Student: The target is the protein required for attachment to host cells, from Maribacter: MKKVGIWLDSKNAHVISLTEDQETIHTINSNIEFFNRTGTGGTRSKWGGNQDVTHEKNYLEKENAQFKNYFKHIAETILDSDELLLFGPADINEKLKKVLAQHYKSLFGKLKAVKKADSMTLNQIKAYVKDFFRQE

The starting nanobody, numbered sequentially like the target, is: EVQLAESGGGLVEPGGSLRLSCAASGRTSSIDDMGWGRQAPGKQRELVATILDDDDTYYVDSVKGRFTISRDNAKNTVYLQMNSLKPEDTAVYYCNAWIQERGGDLIGSWGQGTQVTVSS

Computed backbone of the complex, before any changes:
Amino acid sequence: MKKVGIWLDSKNAHVISLTEDQETIHTINSNIEFFNRTGTGGTRSKWGGNQDVTHEKNYLEKENAQFKNYFKHIAETILDSDELLLFGPADINEKLKKVLAQHYKSLFGKLKAVKKADSMTLNQIKAYVKDFFRQE
Amino acid sequence: EVQLAESGGGLVEPGGSLRLSCAASGRTSSIDDMGWGRQAPGKQRELVATILDDDDTYYVDSVKGRFTISRDNAKNTVYLQMNSLKPEDTAVYYCNAWIQERGGDLIGSWGQGTQVTVSS
């Protein structure tokens, strides 16, 4: 029986695996580069319009591919799970839930809950996962 | 709280059809995605079909083209139309609903199950 809880946001997935014998933590980095039109760093092309639109489109396509790779890596890491919990920021976790429903139906059937949670330390994440599965 | 009640199971010959229903009651406005899973003897429960809150549907490959999930929001009911049934479809079928709780949590809930037996 392998129980898995994942705290994830757009940058990291912290995978807590619980068995009778062991507790492990494994971190998956997304390596996603986020498009930022509002300009921390602030520089725009002096041609503006068409080049900004083209650059934005290419960047968003790269970002979408990186999300697909991130979610694929997460799913492949946890394929042997018997019970699954997701928690963290709602937007990313709901996207992963949909990916599981669409592409990883065996894992989706093992998903117990998607919980909203702010940033946590690794110790807090492990404690959260242990507490969830002890009460479930 | 949301309660799920399945019905429509039974014994059918190969090639036959059944329609499963799952009526939801209680805090039904909190229901998000719904679906059906099944558990054959000696196996783990597997997801069979999902209908999302935007009515997108997903099916496991073994039932594509044979099963159709649908929902009637006025009746808070989800259906699974099962056609061209095979002995391999024999299982207890469970209704699944995702319930949105306060704070944005989503909790998966399962019904009590209804037996489907496909046998000649």

Tutor: Every structure and outcome here is a computed prediction, with no binding measured.

Student: The first step is T50→R in the binder's CDR2, where threonine only grazes target F108. What is the impact on binding strength?

Tutor: Predicted strength falls sharply. R50 rests against target F108 and binder W98 gains target V114, but binder L52 loses target K98. A long, positive side chain probably suits this lysine-rich surface poorly.

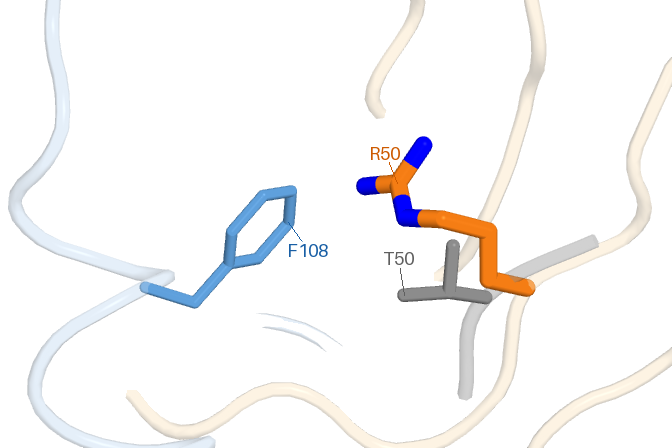
T50→R beside target F108, with the old side chain gray, the new one orange and target residues blue. These views use one predicted model apiece and draw its polar contacts as dashes; the discussion ignores those that don't recur across predictions.

Student: Next come G104→N and D105→K in CDR3. Binder G104 brushes target E94, while D105 packs and forms a salt bridge with target K115 and hydrogen-bonds to the backbone of K116. Does the variant hold on as well as before?

Tutor: No, it is predicted to hold far less well, and no reliable pose emerges. Placing a positive charge opposite target K115 is a plausible cause, though this step cannot separate the replacements.

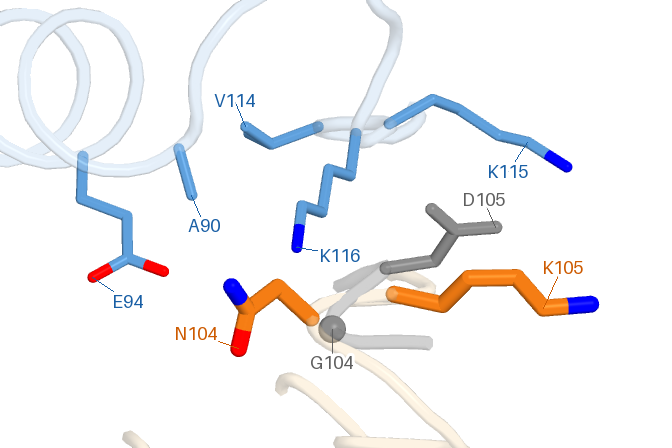
G104→N and D105→K laid onto the earlier design's pose, near target E94, K115 and K116.

Student: Were the binder to carry T50→H, replacing that threonine at the edge of target F108, how would it fare?

Tutor: Likely on par with the current lead, which remains the starting design. H50 leans on target F108, and binder L52 again loses target K98. Since arginine shares both changes, its penalty more likely comes from its charge or length.

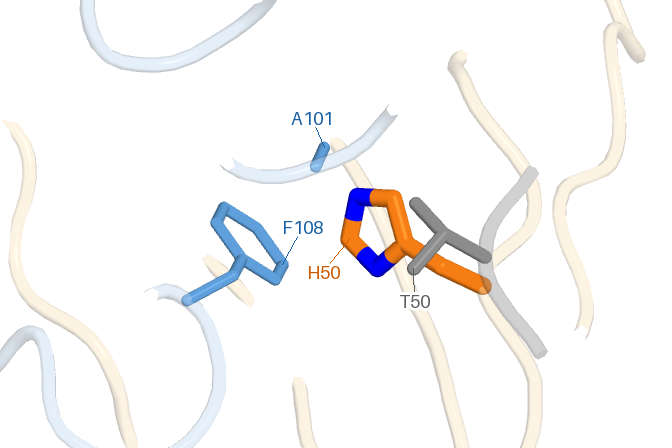
T50→H with target A101 and F108.

Student: D105→A changes only the binder aspartate that engages target K115 and K116. Does it do anything to binding?

Tutor: Yes, it greatly weakens predicted binding, leaving no dependable pose. Alanine brings no charge repulsion, so simply losing the aspartate's interactions seems enough to do the damage.

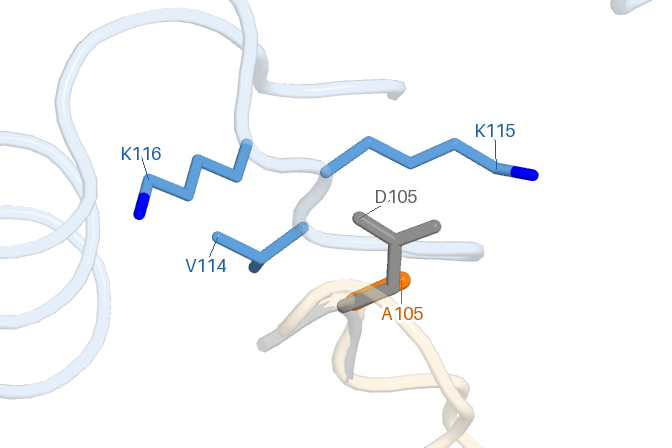
D105→A with target V114, K115 and K116.

Student: Binder G108, in CDR3, shares a backbone-to-backbone hydrogen bond with target K112. Does G108→T retain less affinity than the current lead?

Tutor: No, its predicted affinity is higher, and it becomes the current lead. T108 keeps the bond and also packs against target K112, while binder L47 gains target G109 and binder W98 gains target V114. Threonine may help by adding contact surface and steadying a backbone that glycine leaves flexible.

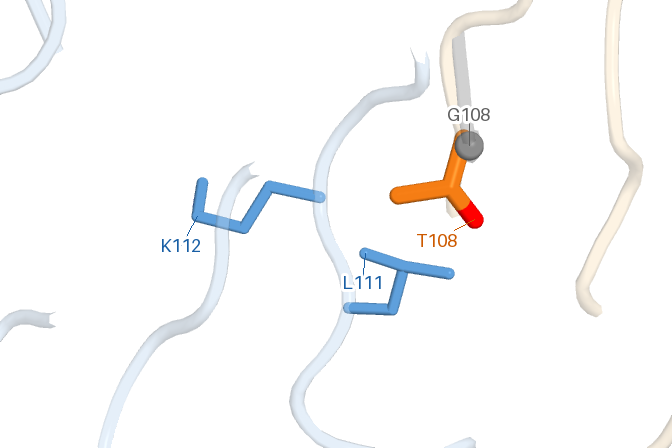
G108→T with target L111 and K112.

Student: Binder L106, also in CDR3, lies against target E94, K97 and V114, and pairs its backbone with that of V114. What impact does L106→F have?

Tutor: Computed binding strength decreases. F106 keeps the backbone bond and the contact with target E94, but no longer packs against K97 or V114. New salt bridges, from binder D32 to target K97 and binder E101 to target K115, do not make up for it. The rigid ring apparently fits this spot less well than leucine.

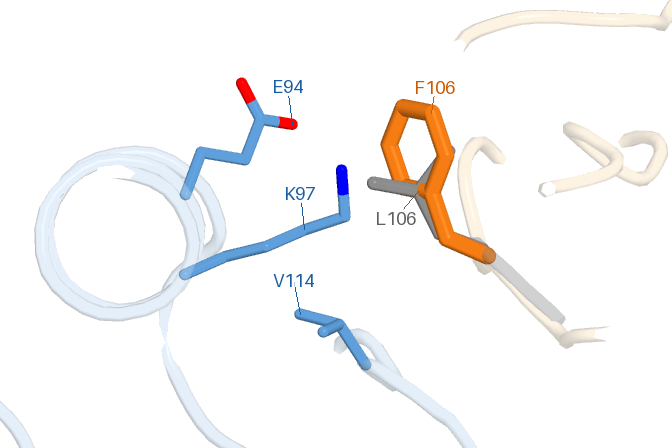
L106→F with target E94, K97 and V114.

Student: Now take W98→L with L106→T. Binder W98, in CDR3, spans target K97, F108 and L111 through V114, and binder L106 meets target E94, K97 and V114. Does this variant hold on as well?

Tutor: No, its modelled hold is far weaker, and its placement is uncertain. Shrinking both side chains presumably strips away much nonpolar contact, but their shares of the loss cannot be told apart here.

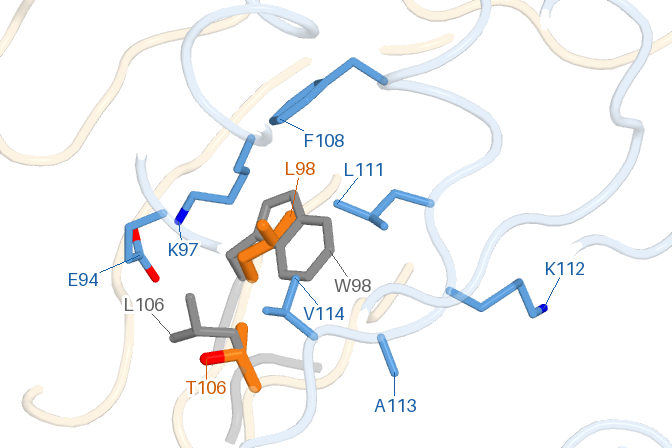
W98→L and L106→T with target E94, K97, F108 and L111 through V114.

Student: Binder D33, in CDR1, forms a salt bridge with target K97, and binder L52, in CDR2, skims target A101. How would D33→Y with L52→I fare?

Tutor: Likely far worse than the current lead, with no trustworthy pose to inspect. Tyrosine cannot supply the salt bridge, which may be the reason, although the altered branching at binder position 52 could matter too.

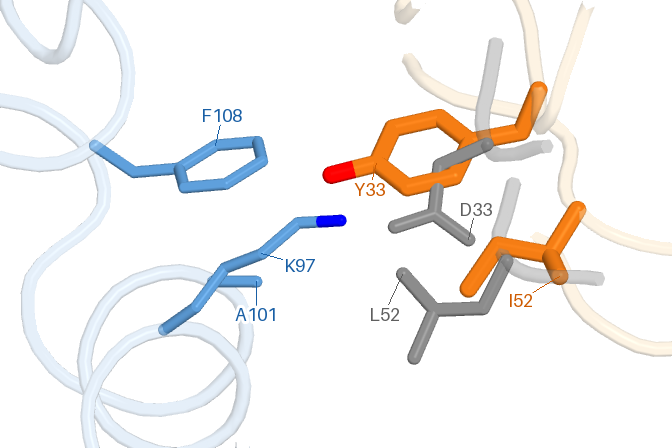
D33→Y and L52→I with target K97, A101 and F108.

Student: What about W98→L alone, removing the binder ring that covers target K97, F108 and L111 through V114? Does it affect binding?

Tutor: Yes, predicted binding is much weaker. L98 reaches only target F108, and binder L106 loses target E94 and K97, though binder T108 gains a hydrogen bond to the backbone of target L111. The broad tryptophan ring seems both to cover this patch and to support nearby CDR3 packing.

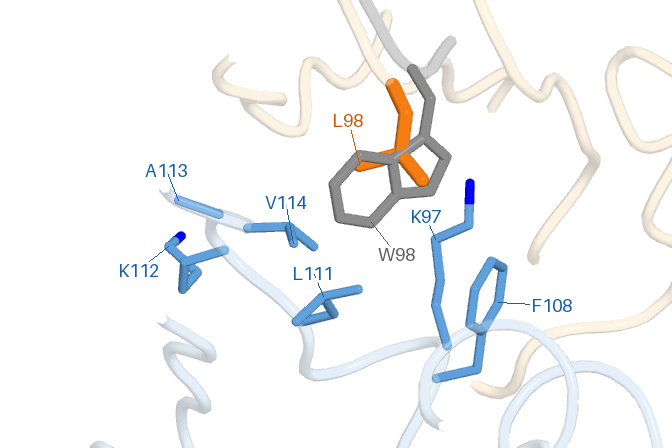
W98→L with target K97, F108 and L111 through V114.

Student: L106→I swaps in an isomer for the binder leucine touching target E94, K97 and V114. Does it retain less affinity than the current lead?

Tutor: Yes, far less in the prediction. I106 keeps its contact with target E94 and its backbone bond, but stops packing against K97 and V114. Binder W98 loses target V114 as well. Isoleucine branches closer to the backbone, and together with phenylalanine it suggests that this site needs leucine's shape as well as its hydrophobicity.

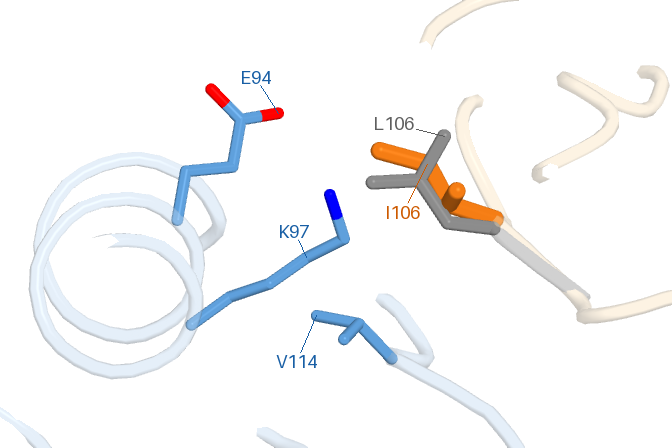
L106→I with target E94, K97 and V114.

Student: The next step pairs D32→S with T108→S. Binder D32, in CDR1, has no lasting target contact, and T108 has its packing and backbone bond with target K112. What is the impact?

Tutor: Predicted binding strength increases, and both replacements enter the current lead. S32 still has no steady partner, and S108 keeps both interactions with target K112. The contacts do not explain the gain, and neither replacement can be credited alone.

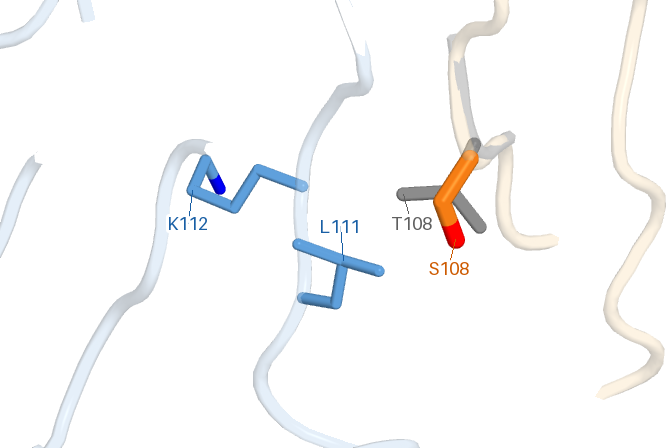
T108→S with target L111 and K112.

Student: D33→E lengthens the binder side chain that bridges to target K97. Does the variant still hold on as well?

Tutor: No, it is expected to hold less well. The bridge survives, but three contacts of the current lead disappear: binder T50 with target F108, binder L52 with target K98, and the salt bridge from binder D54 to that same lysine. Accommodating the extra methylene may nudge CDR2 off the target.

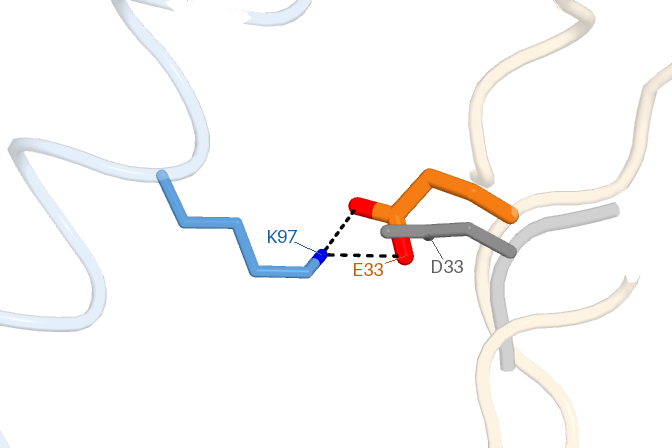
D33→E with target K97.

Student: Were the binder to carry W98→Y, putting another aromatic where tryptophan contacts target K97, F108 and L111 through V114, how would it fare?

Tutor: Likely far worse than the current lead. Y98 packs against only target F108 and L111, adding a hydrogen bond to the latter's backbone. Binder Y58 loses its hydrogen bond to target Q102, and binder L106 loses target E94. Like leucine, tyrosine appears too small to cover the patch.

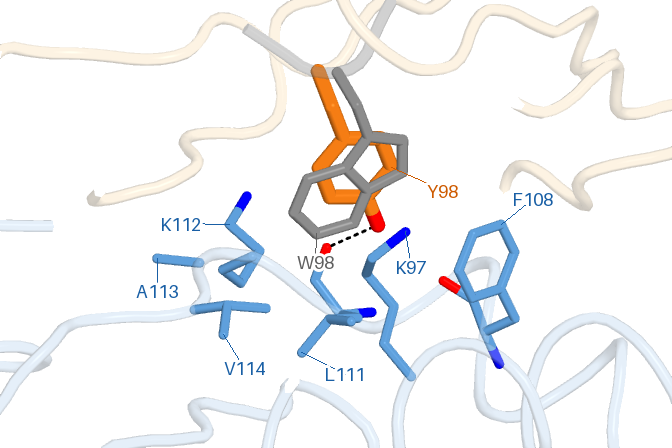
W98→Y with target K97, F108 and L111 through V114.

Student: Binder S108 sits against target K112 and bonds to it through the backbone. Does S108→D do anything to binding?

Tutor: Yes, it severely weakens modelled binding, and the pose is too uncertain to show why. An acid beside a lysine sounds attractive, but a carboxylate so near paired backbones might lose its surrounding water without reaching the lysine's charged tip.

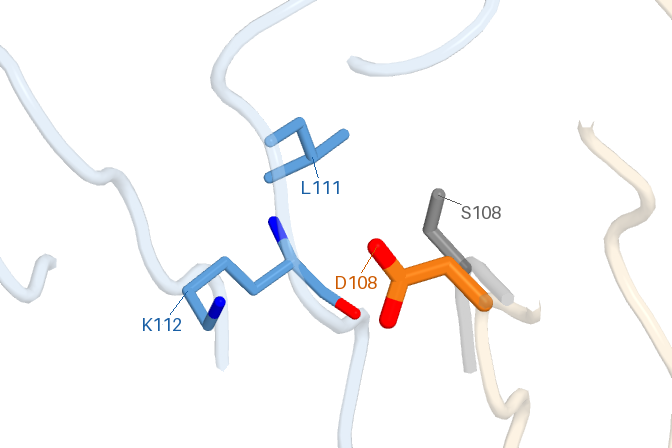
S108→D laid onto the earlier design's pose, with target L111 and K112.

Student: Consider Y59→E in CDR2 with G104→D in CDR3. Binder Y59 only brushes target K105, as binder G104 does target K116. Does this variant retain less affinity?

Tutor: No, predicted affinity is about the same, so the current lead stays. E59 remains at the fringe of target K105, D104 packs and forms a salt bridge with target K116, and binder L47 gains target K105. An exposed salt bridge may barely repay the cost of displacing water, or the replacements may offset each other.

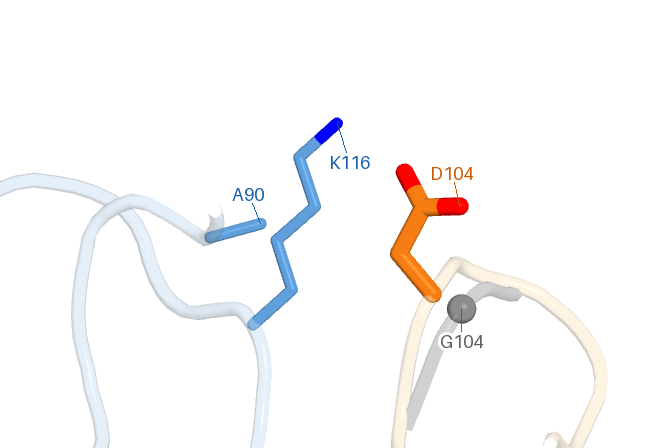
G104→D with target A90 and K116.

Student: Which design comes out best overall?

Tutor: The one carrying D32→S and G108→S, the latter reached by way of threonine. It is predicted to bind far better than the start, with a confidently modelled interface: EVQLAESGGGLVEPGGSLRLSCAASGRTSSISDMGWGRQAPGKQRELVATILDDDDTYYVDSVKGRFTISRDNAKNTVYLQMNSLKPEDTAVYYCNAWIQERGGDLISSWGQGTQVTVSS

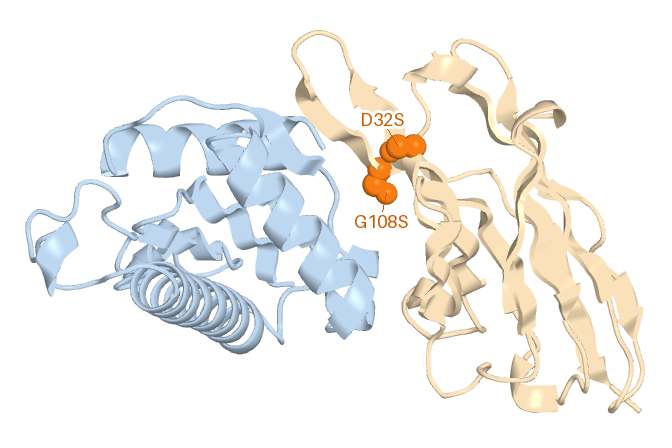
The whole final complex, with the target pale blue, the binder pale orange and the side chains that differ from the start as orange spheres.

Student: So what does this target want from a binder?

Tutor: The predictions favor a CDR3 that pairs its backbone with target K112 and V114. On the binder, they favor tryptophan at 98 to span target K97, F108 and L111 through V114, leucine at 106 to fit against target E94, K97 and V114, and a small, neutral serine or threonine at 108.

Around that core, they favor binder aspartates at 105 and 33, facing target K115 and K97 respectively, with CDR2 resting against target K98, A101, Q102 and F108. They disfavor removing those acids, putting arginine at binder position 50 or aspartate at 108, and even conservative replacements at 33, 98 and 106. Although the site is rich in lysines, adding more acids brings no predicted gain in these steps.